Reshaping a minibinder against shikimate kinase

The binder covers a surface of shikimate kinase, from an unclassified Flavobacterium, where several helices and loops bring together aromatic, aliphatic and charged side chains. It is a 65-residue, three-helix design that approaches mainly with its third helix. All structures here are models, so every effect on binding is a prediction rather than a measurement.

Target sequence: MKKLILIGYMGCGKTTISNELSKKLQIPVVDLDQFIEENQKMSVEKIFETKGELYFRKLEHQFFSELVHNEDRLIISTGGGTPCYYDNHLMLSQPNVVSIYLKASLETLFSRLQQNEKKQRPLVSHLDPDEAKEFIAKHLFERSFYFNQASNVIEVDGKSVDEIVNEINISLA

Starting binder sequence: MSIEEVIEEIERLASILGGRKKAMRKEYEEIRDDPDLSPSERARQYFRLYDSLMDMLLRRLFGSD

Each round makes substitutions in the binder and compares the result with the template, the best design so far.

1. The first round, p.Tyr50Arg/p.Leu58Glu/p.Arg60Lys, is predicted to be tolerated, with no net change. Arg50 trades packing on target His139 for a salt bridge to target Glu142, while Glu58 and Lys60 pair with target Arg143 and Glu45, respectively. Binder Arg12 loses contacts, which may offset the new ion pairs. The starting design remains the template.

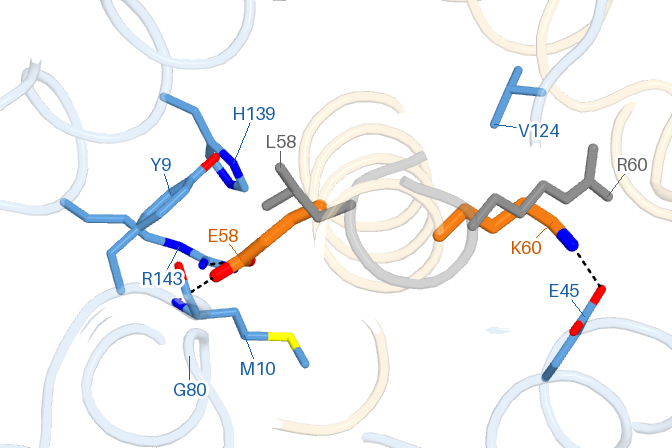
Close-up of p.Leu58Glu/p.Arg60Lys with target Met10, Glu45 and Arg143, showing old side chains in gray, new ones in orange and target residues in blue. Throughout, dashed lines are the polar contacts of just the one model drawn; the discussion ignores those that don't recur across predictions.

2. With p.Arg20Tyr/p.Ser52Lys/p.Met54Tyr, the design ranks about level and is not kept. The pose shifts, and Tyr54 leaves target His139 to reach target Leu127, Glu131 and Ala132. Tyr20 adds packing on target Glu45, but Lys52 gives up serine's hydrogen bond to target Glu53. Gains and losses seem to balance.

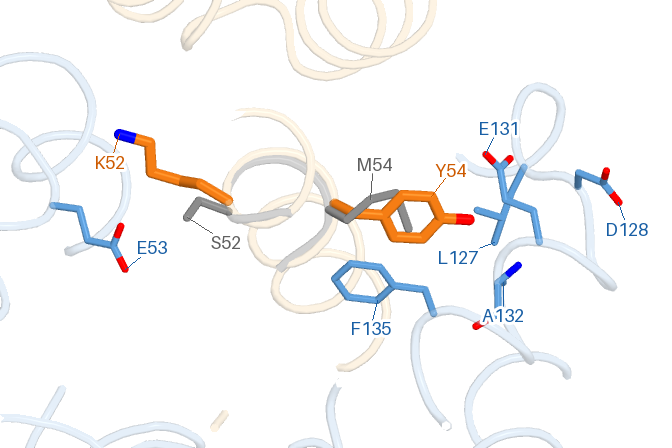
p.Ser52Lys/p.Met54Tyr with target Glu53, Ala132 and Phe135, the old binder laid onto the new pose.

3. The pair p.Arg60Lys/p.Phe62Ile ranks lower. Lys60 again pairs with target Glu45. Phe62 lay against target Met10, Gly11, Arg112 and Leu113; of these, isoleucine retains only Met10, turning instead to target Tyr9 and Ile136.

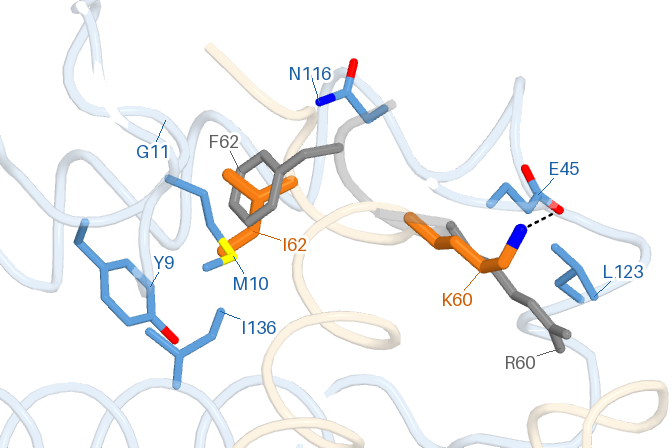
p.Arg60Lys/p.Phe62Ile with target Met10, Glu45 and Ile136.

4. On its own, p.Phe62Ile is predicted to destabilize the complex, so it could account for the previous result. The backbone hydrogen bond to target Asn116 survives, but packing on target Gly11, Arg112 and Leu113 goes. A shorter, branched side chain probably cannot span what the ring covers.

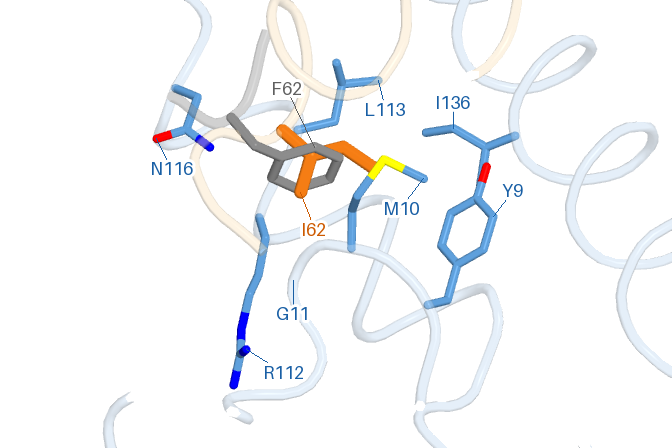
p.Phe62Ile with target Met10, Arg112, Leu113 and Ile136.

5. Another substitution here, p.Phe62Gln, also ranks lower. Glutamine hydrogen-bonds to the backbone of target Gly11 but packs only on target Met10, and the bond to target Asn116 disappears. One polar contact appears a poor exchange for broad aromatic packing, and Phe62 stays.

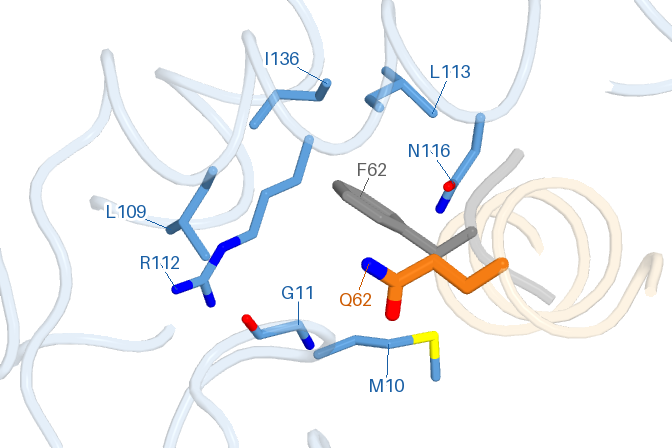
p.Phe62Gln with target Met10, Gly11 and Asn116.

6. The combination p.Leu13Tyr/p.Lys26Arg/p.Tyr50Arg ranks higher and becomes the template. In a shifted pose, Tyr13 replaces leucine against target Phe135, and Arg26 bonds to the backbone of target Lys51, where lysine had no lasting contact. Arg50 pairs with target Glu142, although close to the like-charged target Lys138. Binder Glu27 also engages target Leu54. This round cannot apportion the credit.

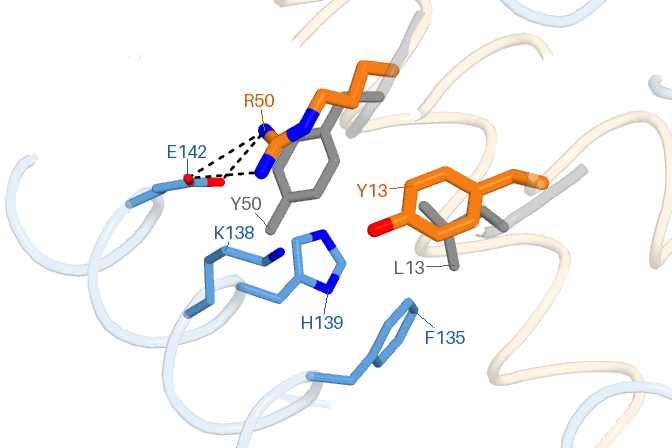
p.Leu13Tyr/p.Tyr50Arg with target Phe135, Lys138 and Glu142.

7. Next, p.Met56Ser is predicted to be advantageous and is carried forward. Methionine packed on target Glu45 and Phe48, whereas serine hydrogen-bonds to target Glu53. Binder Arg20 now pairs with that Glu45, and binder Arg59 reaches that Phe48. A small polar residue may suit this acidic edge while making room for its neighbors.

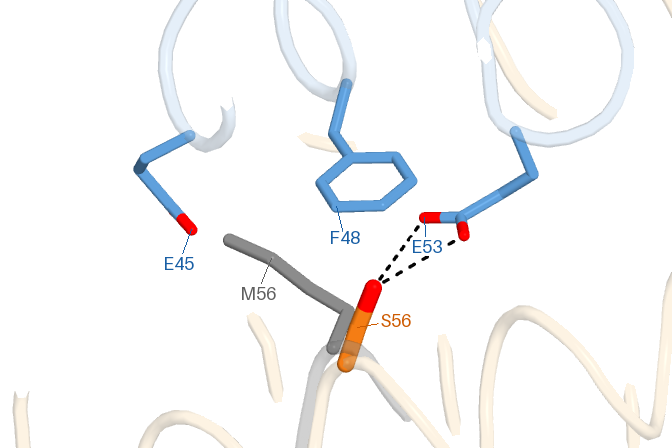
p.Met56Ser with target Glu45, Phe48 and Glu53.

8. Modeling predicts p.Leu49Asp/p.Leu58Lys/p.Phe62Leu to be severely damaging. No reliable pose emerges, so the new contacts are unknown. In the template, Leu49 rests on target Glu53 and Leu54, and Leu58 on target Tyr9, Phe135 and His139. Charging both positions while removing the Phe62 ring plausibly costs too much packing.

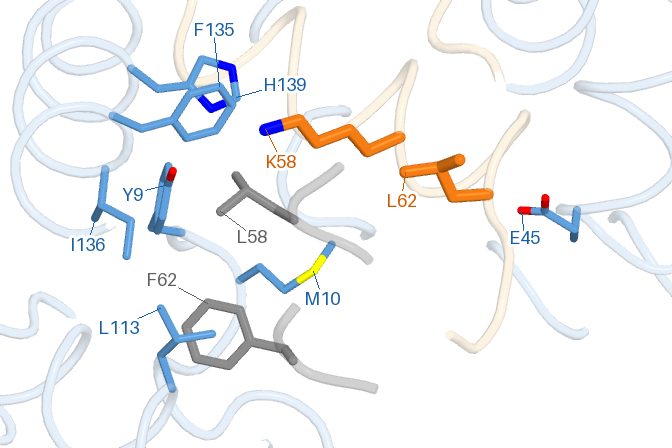
p.Leu58Lys/p.Phe62Leu with target Tyr9, Met10, Leu113 and Phe135, the variant laid onto the earlier pose.

9. The single substitution p.Tyr13Ser ranks far lower. Tyrosine packed on target Phe135, while serine makes no persistent contact with the target. Little else changes, suggesting that this position needs a side chain large enough to reach the ring.

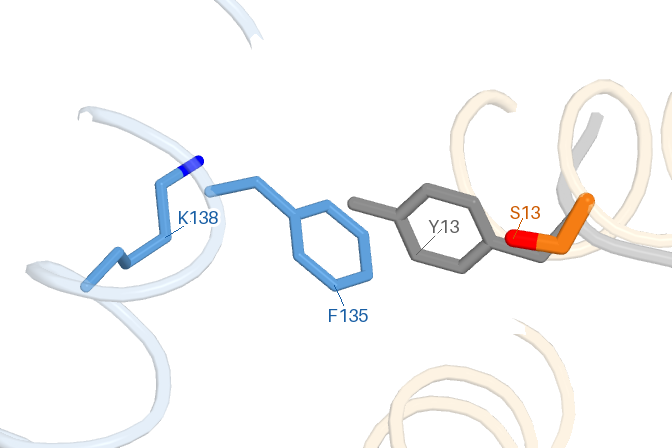
p.Tyr13Ser with target Phe135 and Lys138.

10. For p.Asp51Glu/p.Asp55Gln/p.Arg59Ile, the prediction is a less stable complex. Glu51 preserves aspartate's main polar partners. Neutral Gln55, however, forfeits salt bridges to target Arg57 and Arg143, keeping a hydrogen bond and packing with the latter. Ile59 loses target Asp33 and Phe48 and only grazes target Met10. The missing ion pairs are a likely cause, though no substitution is isolated.

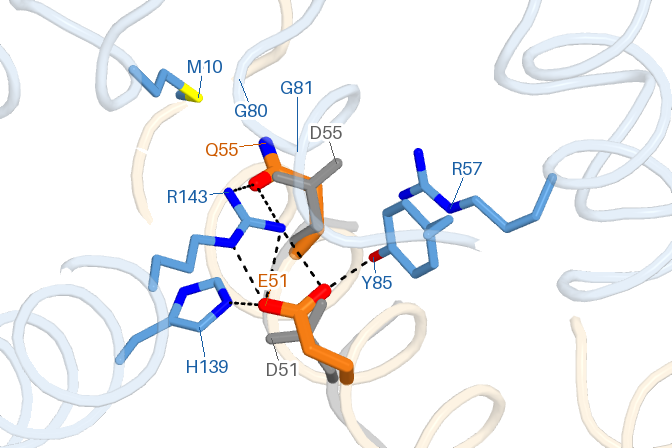
p.Asp51Glu/p.Asp55Gln with target Arg57, Tyr85, His139 and Arg143.

11. The variant p.Arg26Asn/p.Glu27Gln/p.Asp51Tyr ranks far below the template. Asn26 loses arginine's bonds to the backbone of target Thr50 and Lys51. Gln27 keeps the backbone bond to target Leu54 but not those to target Glu53 and Tyr55. Tyr51 packs on target Tyr85 and Glu142, giving up the salt bridge to target Arg143. Two polar networks thin at once, and either could matter.

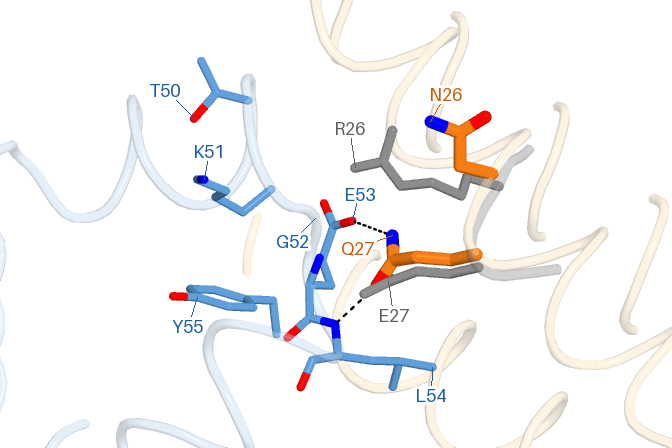
p.Arg26Asn/p.Glu27Gln with the target stretch from Thr50 to Tyr55.

12. Introducing p.Ser52Met is predicted to destabilize the complex strongly. Methionine packs more widely, on target Glu53, Leu54, Arg57 and Tyr85, but cannot reproduce serine's hydrogen bonds to that Glu53 and Arg57. Binder Arg26 and Glu27 also lose bonds. Bulk seems ill suited to this pose; Lys52 was tolerated in round 2, but with other substitutions and a shifted pose.

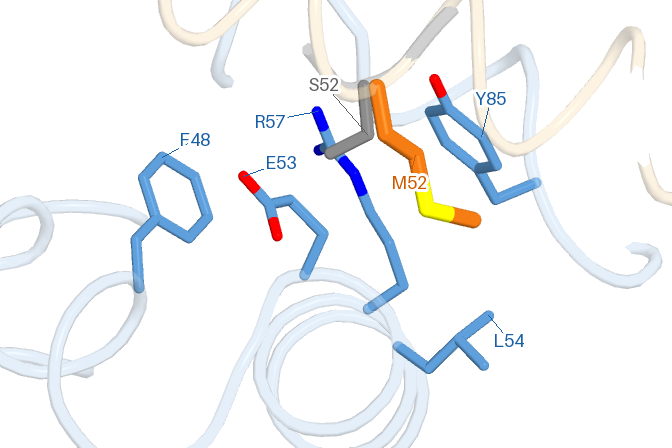
p.Ser52Met with target Glu53, Leu54, Arg57 and Tyr85.

13. The pair p.Arg48Met/p.Arg60Lys is predicted to stabilize the complex, giving a new template. Arg48 touched only target Tyr85; methionine adds target Leu54 and Tyr86, a patch that plausibly prefers an uncharged, flexible chain. Lys60 retains the salt bridge to target Glu45 but leaves target Leu123. Binder Asp51 also loses its bonds to target His139. The extra packing is an appealing explanation, but neither substitution is tested alone.

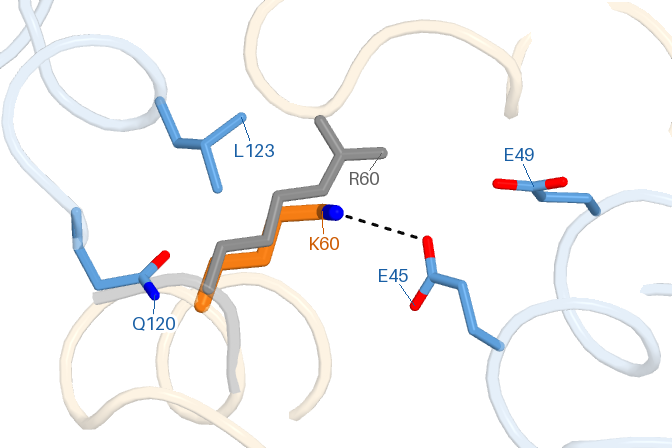
p.Arg60Lys with target Glu45, Glu49 and Leu123.

14. A steep fall in rank follows p.Leu49Ile/p.Ser52Tyr. Ile49 leaves target Leu54 and hardly meets target Glu53. Tyr52 packs on target Phe48 and Glu53 but loses serine's hydrogen bonds, while binder Arg20 loses both salt bridges. Crowding at position 52 would fit round 12, although Ile49 may contribute.

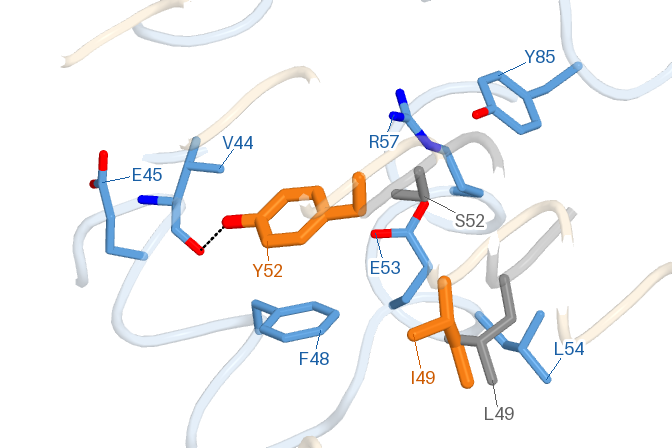
p.Leu49Ile/p.Ser52Tyr with target Phe48, Glu53, Leu54 and Arg57.

15. The set p.Tyr13Leu/p.Arg26Lys/p.Arg59Lys is predicted to be damaging. Leu13 only brushes target Phe135, Lys26 loses arginine's backbone partners, and Lys59 keeps target Met10 but not Asp33 or Phe48. Charges are unchanged, so reach and hydrogen-bond geometry probably matter, though the three effects cannot be separated.

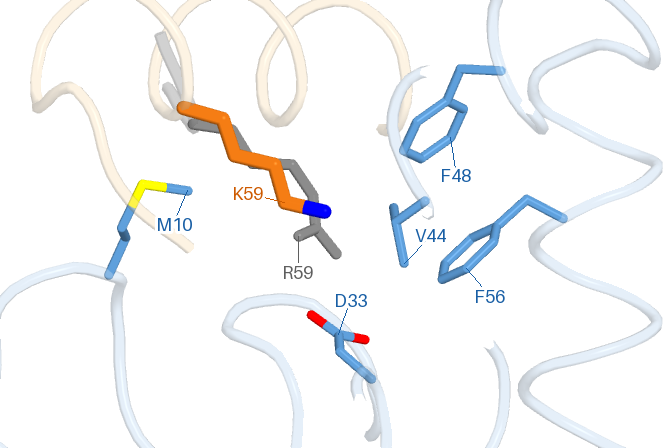
p.Arg59Lys with target Met10, Asp33 and Phe48.

16. The pair p.Met54Ala/p.Asp65Asn is predicted to be tolerated, without gain, and the template stands. Alanine still touches target Phe135 but not target His139, and neither residue at position 65 holds a contact. Methionine's length appears dispensable here.

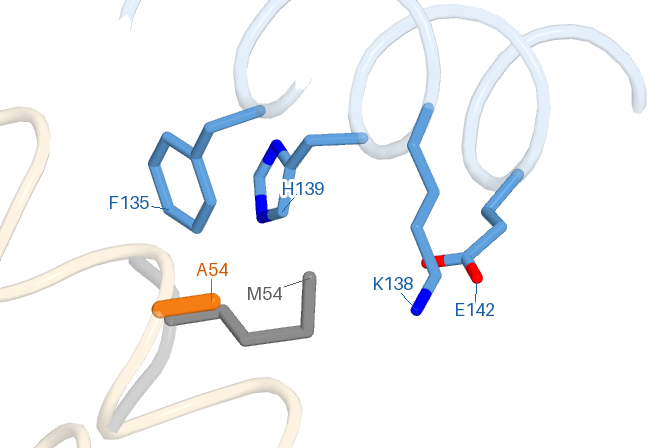
p.Met54Ala with target Phe135 and His139.

The best design comes from round 13 and carries p.Leu13Tyr/p.Lys26Arg/p.Arg48Met/p.Tyr50Arg/p.Met56Ser/p.Arg60Lys. It ranks far higher than the start, and its interface is predicted with confidence.

Final binder sequence: MSIEEVIEEIERYASILGGRKKAMRREYEEIRDDPDLSPSERARQYFMLRDSLMDSLLRKLFGSD

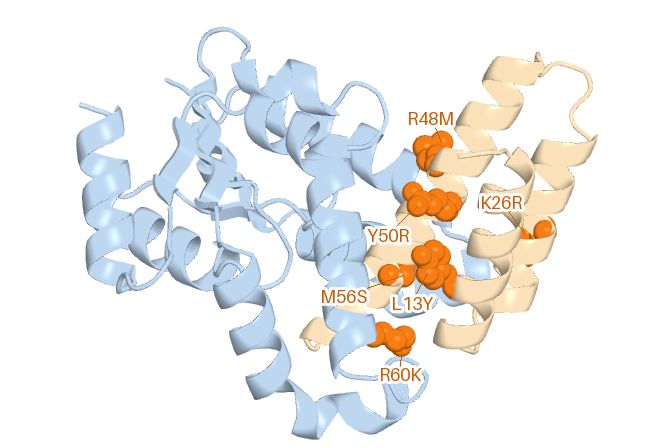
The final complex, with the target pale blue, the binder pale orange and side chains that differ from the start as orange spheres.

For this target, the predictions most clearly favor two large aromatic residues on the binder: Tyr13 against target Phe135, and Phe62 among target Met10, Arg112 and Leu113. They also favor small hydrogen-bonding residues, serine in these designs, at binder positions 52 and 56 beside target Glu53.

Evidence from combined substitutions is less direct. It supports nonpolar Met48 and Leu49 on the patch around target Leu54, and Arg26 and Glu27 along the backbone from target Thr50 to Tyr55. It also supports complementary charges: binder Asp55 facing target Arg57 and Arg143, binder Arg59 facing target Asp33, and binder Arg50 facing target Glu142. Binder position 54 looks permissive.

The predictions argue against shrinking the side chain at binder position 13, replacing the ring at 62, placing bulky hydrophobic residues at 52, or removing several polar or packing contacts together.